# Substitutions in a nanobody against a DUF4286 family protein

Target, a DUF4286 family protein from Betaproteobacteria: MKKFNFVVWSNPQPGTEEEYNAWYTNQHLADVLKVPGFVAAQRFKLAQAESALPGRYLAIYEMETDDPEAALAELFRRSGTAEMPLNAALDMNTISTALFAAITDKVAGGATTDLVSTKTSR

Starting nanobody (VHH), 121 residues: QVQLVESGGGLVQAGGSLRLSCAASGFTTRILTMHWYRQAPGKEREWVAAIAVGNDETHYADSVKGRFTISRDNAKNTVYLQMNSLKPEDTAVYYCNVHSLSPRLSVESYWGQGTQVTVSA

Computed backbone of the complex, before any changes:
Amino acid sequence: MKKFNFVVWSNPQPGTEEEYNAWYTNQHLADVLKVPGFVAAQRFKLAQAESALPGRYLAIYEMETDDPEAALAELFRRSGTAEMPLNAALDMNTISTALFAAITDKVAGGATTDLVSTKTSR
Amino acid sequence: QVQLVESGGGLVQAGGSLRLSCAASGFTTRILTMHWYRQAPGKEREWVAAIAVGNDETHYADSVKGRFTISRDNAKNTVYLQMNSLKPEDTAVYYCNVHSLSPRLSVESYWGQGTQVTVSA
């Protein structure tokens, strides 16, 4: 199966940050991971004082599927239904999303590509 | 064609009440959330209230909590804003804002033309 990241930038409506985060973390991630092809999720909060990006929160969903468009279609079919309730604290006017195809395996920090040591002297 | 028609604005004395309506039609996909925003002259548009269509969960801006109530009629795709204890500071054009899915599987945002609310001292 092919690997992708589905990336979502979003913000809460003013004054609703606690409710937005509680819903997103405690309910929404699990609902998304029930969609076939979605295998892991992690949420992030902007750690810098300034950003040109539209969202202060980021969700990264790891996908493993041969048909990412069908997986996203199923995600969107569920959105706003009993299977995947949305929270009105989410500011839908500021959501940005993107789908990225993996072009490498994960490369661990501190790892280097060592050439196979030659066993012969020069 | 997506259409949003606001109604119910007008002139009212401070302490009075108004009920705004926004009838949403022409959507071919599921409506996700419905909102009210407002804009006073010379100011940025500000969020007022929101309702999630799936479960009717609501949120309000601090400036209107306890005075305004958002609700909707599930059968008619209509969202309401009951505005009580109105203050001159509530004077603004009120906009309906509705989010749905597009045929391209993205979230679409639609805005009404607005209805004027004027609260006299």

Residues are numbered sequentially along each chain, without an antibody numbering scheme. All structures and binding changes described here were computed, and none was measured.

The site consisted mostly of target loops, around Gln13–Thr16, Ser79–Ala82 and Pro85–Asn93, together with helical residues such as Glu19, Ala73, Phe76 and Arg77. The starting nanobody met it with all three CDRs and with framework residues Tyr37 and Trp47. Each variant was made from, and compared with, the best design up to that point, called the working design.

## Ile51→Leu

Ile51→Leu in CDR2 lowered predicted affinity, and the starting sequence remained the working design. Both side chains only grazed target Ala88, so the contacts did not explain the loss.

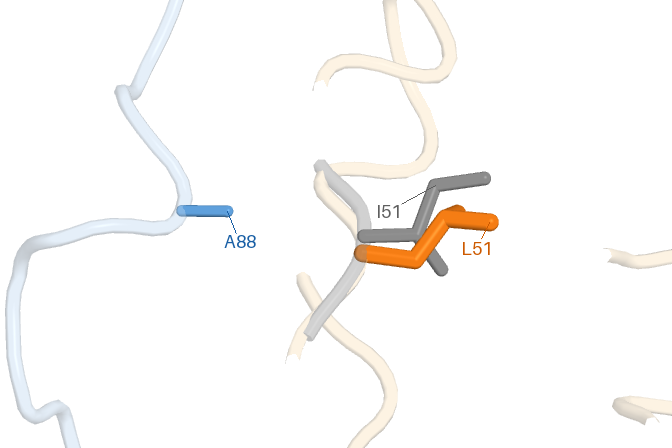
Ile51→Leu beside target Ala88, with the old side chain in gray, the new one in orange and target residues in blue. Each close-up shows one of several predicted models, with close polar atoms joined by dashes; only those that persist from model to model count as bonds in the text.

## His35→Tyr/Gly54→Tyr/His59→Tyr

The combination His35→Tyr/Gly54→Tyr/His59→Tyr outperformed the start in silico and became the working design.

In CDR1, His35 had hydrogen-bonded to target Gln13, whereas Tyr35 bonded to the backbone of Leu90 and Met92. In CDR2, Gly54 had scarcely reached target Gly80, while Tyr54 lay against Thr81, Ala82 and Pro85. Tyr59 kept the histidine's packing with target Thr16, Glu19, Ala88 and Ala89 and its hydrogen bond to Asn87, and added packing against Asn87. This variant alone could not show which substitution helped.

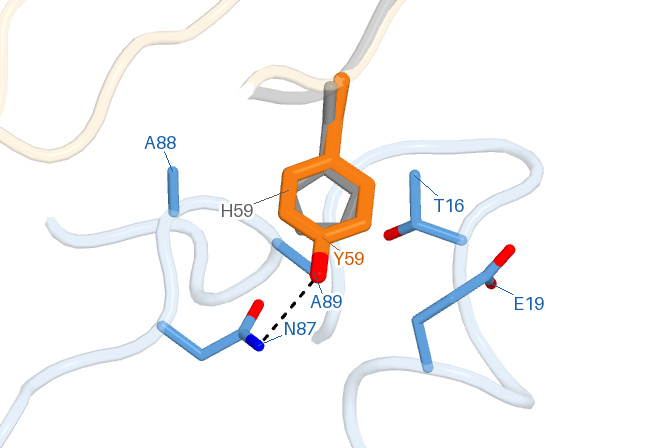
His59→Tyr with target Thr16, Glu19, Asn87, Ala88 and Ala89.

## Tyr35→His

With the reversion Tyr35→His, predicted affinity was far lower, and the variant was dropped. The nanobody adopted a different pose: position 35 left target Leu90 and Met92, and the histidine instead bonded to the backbone of Phe76 and rested against Arg77. Tyrosine's longer reach and terminal hydroxyl probably helped anchor the working design to the target loop.

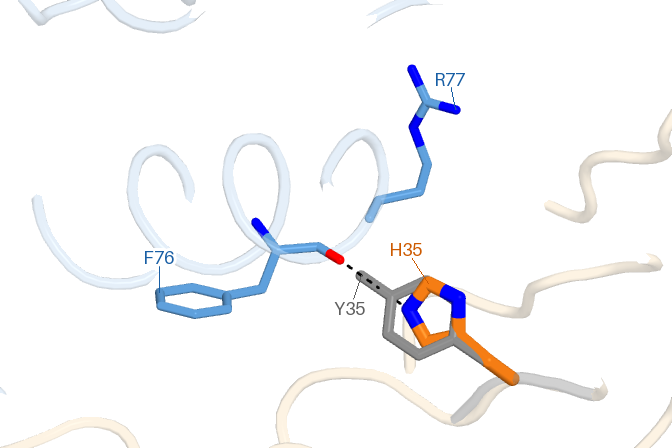
Tyr35→His with target Phe76 and Arg77, the old binder overlaid on the new pose.

## Arg30→Asp/Tyr59→Ser/Ser106→Asp

The Arg30→Asp/Tyr59→Ser/Ser106→Asp variant was expected to be a much weaker binder and was discarded. It could not be placed reliably on the target, so its contacts were unknown.

In the working design, Arg30 of CDR1 bonded to the backbone of target Arg77 and Ser79 and leaned on Thr81. Tyr59 covered the patch around target Asn87, and Ser106 of CDR3 just brushed Phe76. Aspartate cannot donate hydrogen bonds as arginine does, but blame could not be assigned among the three changes.

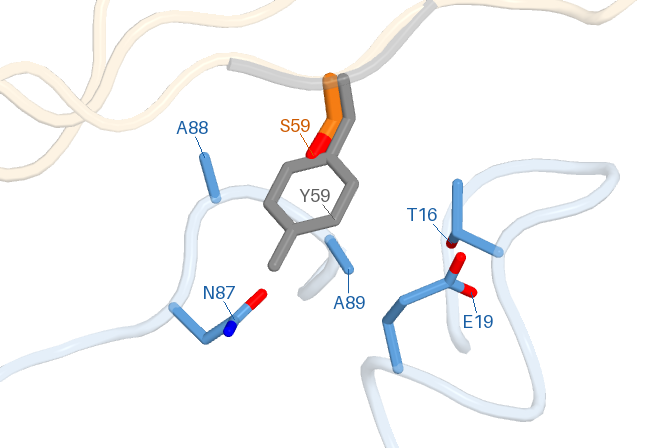
Tyr59→Ser with target Thr16, Glu19 and Asn87–Ala89, the variant overlaid on the earlier design's pose.

## Arg30→Lys

Arg30→Lys underperformed in silico, so arginine stayed. Lysine retained the hydrogen bonds to the backbone of target Arg77 and Ser79, as well as the contact with Thr81. With the partners unchanged, the cause was uncertain, although arginine's broad guanidinium group may bridge backbone carbonyls better than a single amino group.

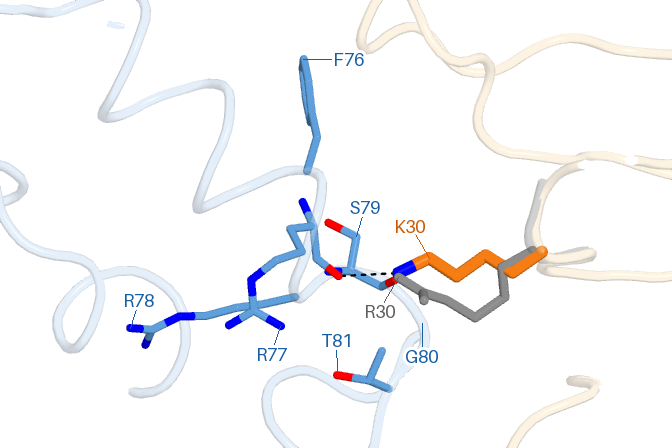
Arg30→Lys beside target residues Phe76 through Thr81.

## Tyr54→Phe

Predicted affinity was essentially unchanged by Tyr54→Phe, and tyrosine was retained. Phenylalanine covered the same target residues, Thr81, Ala82 and Pro85, and also touched Gly80. The hydroxyl therefore seemed dispensable on this patch.

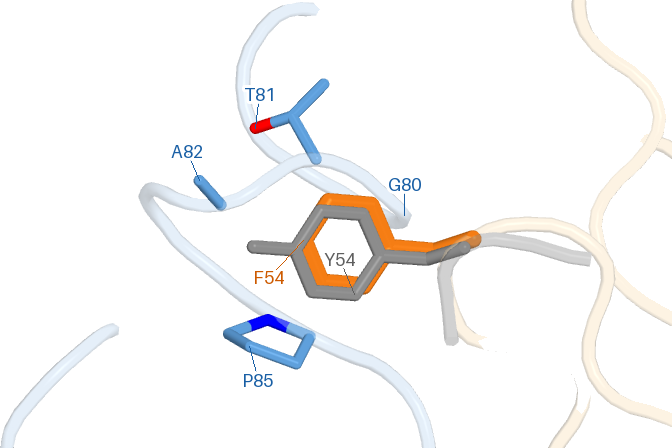
Tyr54→Phe with target Gly80, Thr81, Ala82 and Pro85.

## Tyr59→His

The reversion Tyr59→His was expected to be a stronger binder and became the working design. Histidine gave up the packing against target Asn87 but kept the hydrogen bond to it, along with the contacts to Thr16, Glu19, Ala88 and Ala89. Nearby, binder Glu57 gained a hydrogen bond to the backbone of target Ala88.

The smaller ring may have let CDR2 settle more comfortably. The result also suggested that the earlier three-tyrosine gain had come from position 35, position 54 or both.

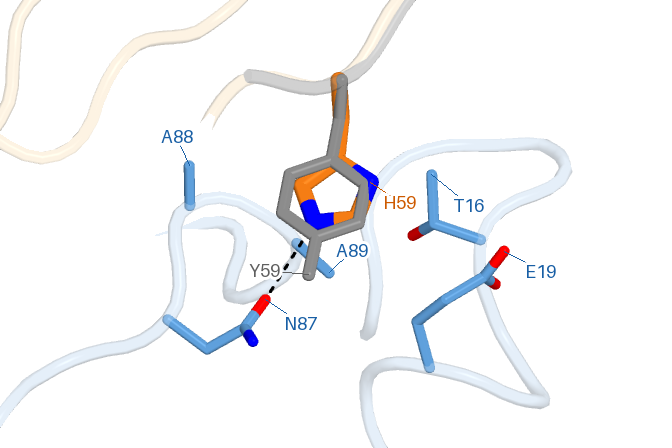
Tyr59→His with target Thr16, Glu19, Asn87, Ala88 and Ala89.

## Tyr54→Leu

Tyr54→Leu performed about as well as the working design in silico and was not adopted. Tyrosine by then touched target Gly80, Thr81, Ala82 and Pro85, of which leucine kept only Thr81 and Pro85. An aromatic ring was apparently unnecessary, and a moderately large nonpolar side chain sufficed.

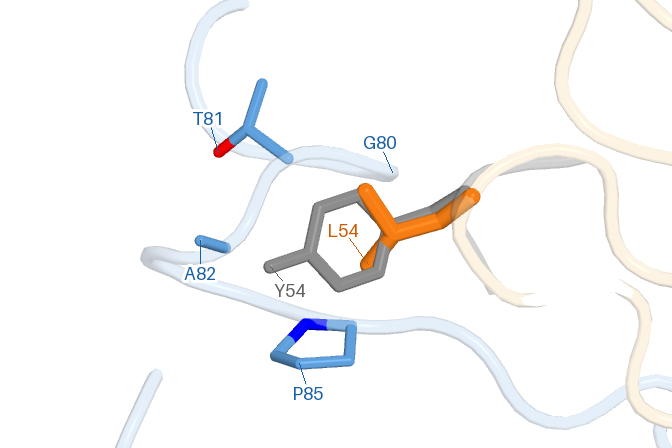
Tyr54→Leu with target Gly80, Thr81, Ala82 and Pro85.

## Arg30→Phe

Arg30→Phe sharply lowered predicted affinity and was rejected. The bonds to the backbone of target Arg77 and Ser79 disappeared, as did the packing on Thr81, and phenylalanine found no stable contact in exchange. Exposed backbone carbonyls are well served by a long, positively charged hydrogen-bond donor, a role that a nonpolar ring cannot fill.

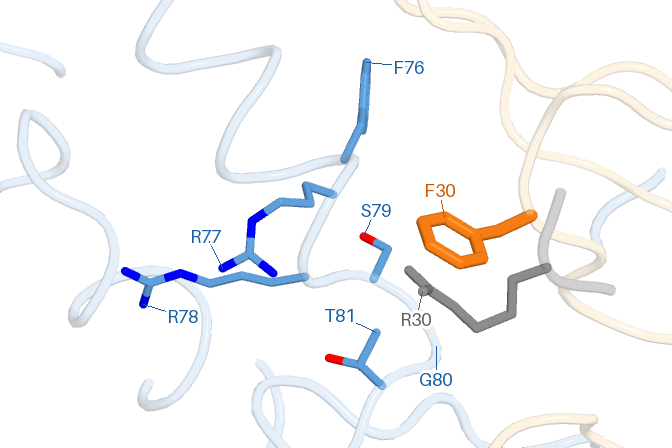
Arg30→Phe beside target residues Phe76 through Thr81.

## Ala50→Gly

Predicted affinity was higher with Ala50→Gly in CDR2, and this substitution joined the working design. Alanine had pressed against target Ala88, while glycine hardly touched it, and binder Ala52 gained packing against target Asn87. Removing a methyl group may have made room for the target loop to sit closer to CDR2.

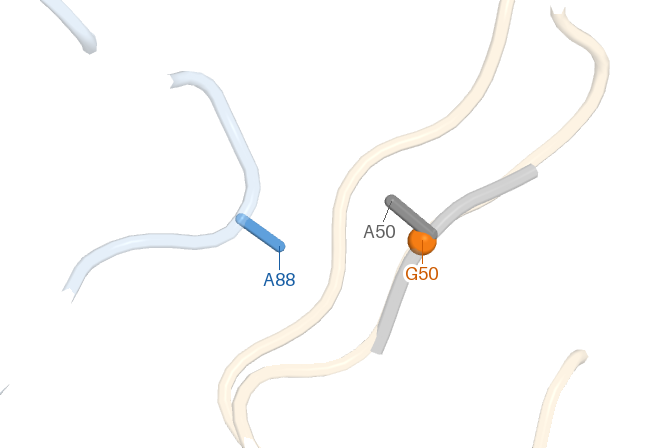
Ala50→Gly beside target Ala88.

## Tyr35→Arg/Gly50→Asn/Leu101→Phe

Tyr35→Arg/Gly50→Asn/Leu101→Phe underperformed by a wide margin in silico and was set aside. No trustworthy binding arrangement emerged.

The variant replaced the tyrosine that bonded to the backbone of target Leu90 and Met92 and packed against Met92. It also added bulk beside target Ala88 and enlarged the CDR3 leucine that rested on Phe76. Any of these changes could have disrupted the fit.

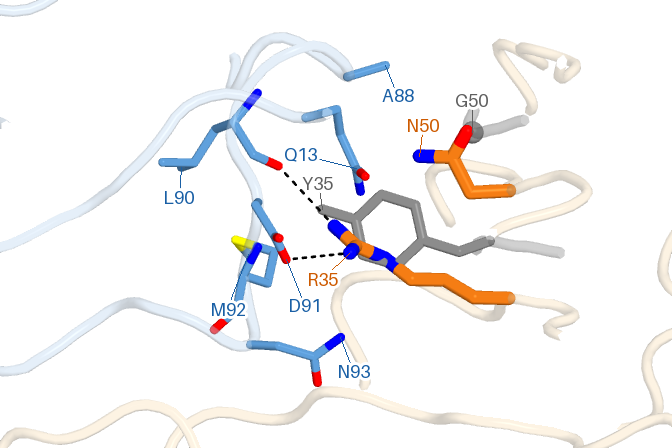
Tyr35→Arg/Gly50→Asn with target Gln13, Ala88 and Leu90–Asn93.

## His59→Ala

His59→Ala left predicted affinity about level, and histidine remained. Alanine still touched target Ala88 and Ala89, but lost Thr16, Glu19 and the hydrogen bond to Asn87. Those contacts apparently brought little net benefit. Given the tyrosine result, avoiding excess bulk here may have mattered more than making many contacts.

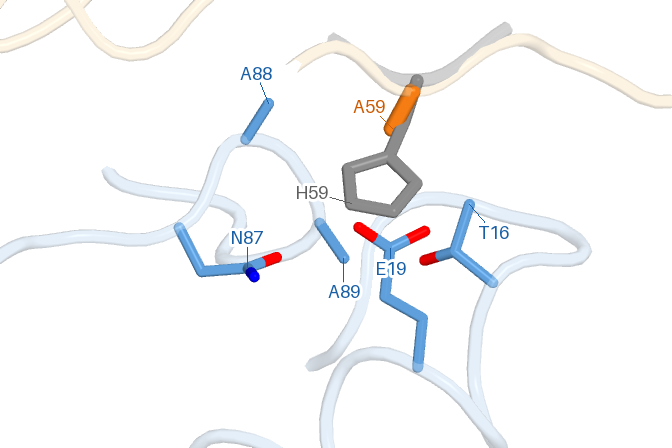
His59→Ala with target Thr16, Glu19, Asn87, Ala88 and Ala89.

## Ala52→Leu

With Ala52→Leu in CDR2, the nanobody was expected to be a far weaker binder, so alanine was kept. Leucine extended the contact from target Asn87 to Leu86 and Ala88, but the surroundings shifted.

Binder Tyr37 lost its hydrogen bond to target Gln13, and Glu57 lost its packing against Asn87. Binder Arg30 left target Thr81 while gaining backbone bonds to Phe76 and Gly80. The larger side chain probably acted as a wedge in a tight space.

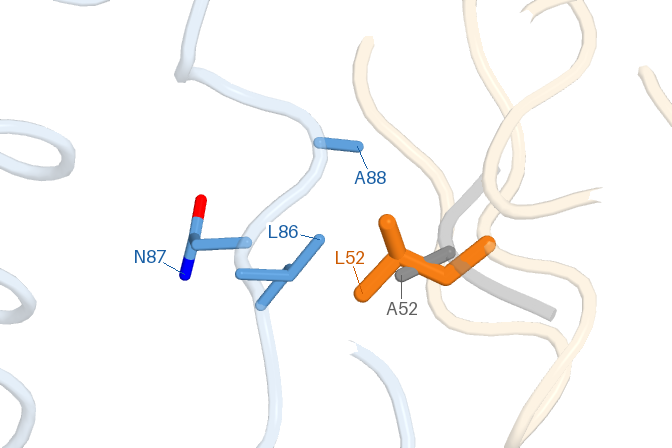
Ala52→Leu with target Leu86, Asn87 and Ala88.

## Tyr35→Trp

Predicted affinity fell steeply with Tyr35→Trp, which was not carried forward. Tryptophan packed against target Gln13, Leu90, Asp91 and Met92, but lacked tyrosine's backbone bonds to Leu90 and Met92. Binder Glu57 also lost its packing against target Asn87 and its bond to the backbone of Ala88. As with histidine, an aromatic ring seemed insufficient without a well-placed hydroxyl.

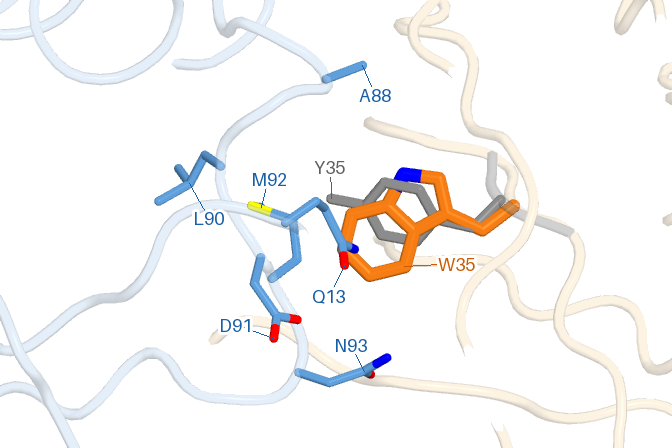
Tyr35→Trp with target Gln13, Ala88 and Leu90–Asn93.

## Leu105→Tyr

Leu105→Tyr in CDR3 made no appreciable difference in silico, and leucine stayed. Leucine had touched both Ala73 and Phe76 on the target helix, whereas tyrosine touched only Ala73. This position's contact with Phe76 thus appeared to be expendable.

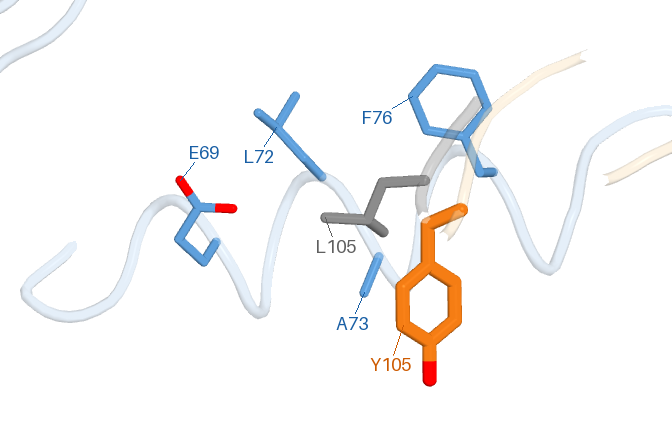
Leu105→Tyr with target Glu69, Leu72, Ala73 and Phe76.

## Leu32→Val

The CDR1 variant Leu32→Val was expected to bind about as strongly as the working design and did not replace it. The shorter valine kept target Leu86 but no longer reached Met92.

Elsewhere, binder Thr33 lost contact with target Met92, Ala52 with Asn87, and Arg30 with Thr81. Binder Arg30 gained a bond to the backbone of target Phe76, and Leu101 gained contact with Ser79. These changes may have roughly cancelled.

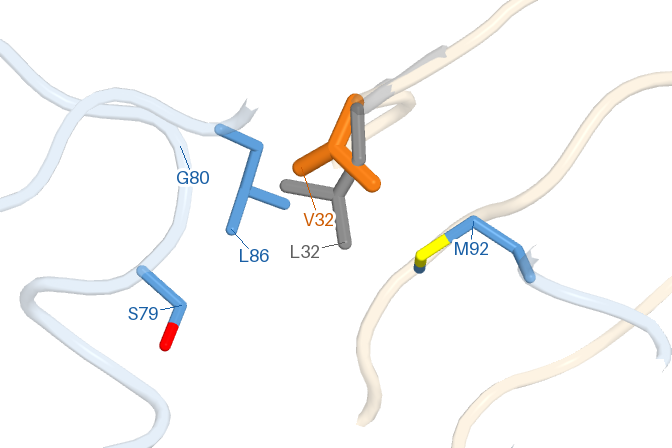
Leu32→Val with target Ser79, Gly80, Leu86 and Met92.

## The resulting design

The best design overall carried His35→Tyr/Ala50→Gly/Gly54→Tyr, with position 59 back at its original histidine. It far outperformed the starting nanobody in silico, and its interface was modelled with confidence.

Final sequence: QVQLVESGGGLVQAGGSLRLSCAASGFTTRILTMYWYRQAPGKEREWVAGIAVYNDETHYADSVKGRFTISRDNAKNTVYLQMNSLKPEDTAVYYCNVHSLSPRLSVESYWGQGTQVTVSA

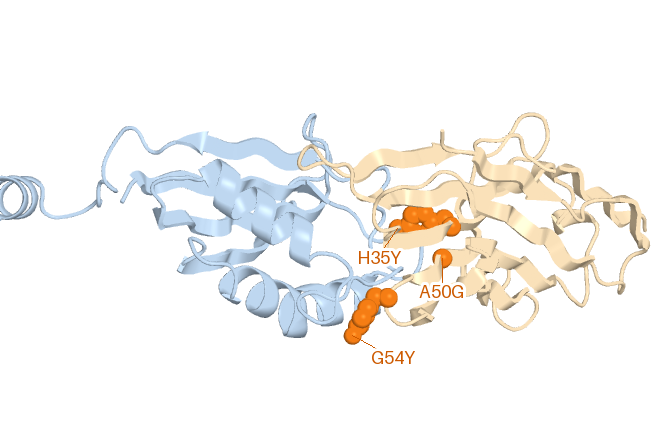
The whole final complex, with the target in pale blue, the binder in pale orange and side chains that differ from the start as orange spheres.

## What this target wants from a binder

The predictions favored two anchors on the target's backbone: binder Tyr35 at Leu90 and Met92, and binder Arg30 at Arg77 and Ser79. Histidine or tryptophan at position 35 and phenylalanine at position 30 greatly reduced predicted affinity, and even lysine at position 30 fell short.

Facing target Asn87 and Ala88, they favored small residues, namely Gly50 and Ala52, and strongly disfavored leucine at position 52. Histidine was preferred over tyrosine at position 59, where alanine did about as well as histidine. Isoleucine was preferred over leucine at position 51, for unclear reasons.

Other packing positions were more permissive. Position 54 accepted tyrosine, phenylalanine or leucine against target Thr81 and Pro85, position 32 accepted leucine or valine, and position 105 accepted leucine or tyrosine.

The modelled interface also included binder Tyr37 bonding to target Gln13 and Asn93, Trp47 against Gln13, Pro14 and Thr16, and Glu57 bonding to Asn87 and Ala88. In CDR3, Asn97, His99 and Ser109 bonded to target Asn93, while Leu101 and Val107 covered Phe76 and Met92, respectively. None of these was varied alone, so their individual importance remained unknown.

Overall, the predictions favored preserving the backbone hydrogen bonds and leaving room for the target loop, and disfavored bulk that gained local contacts at its neighbors' expense.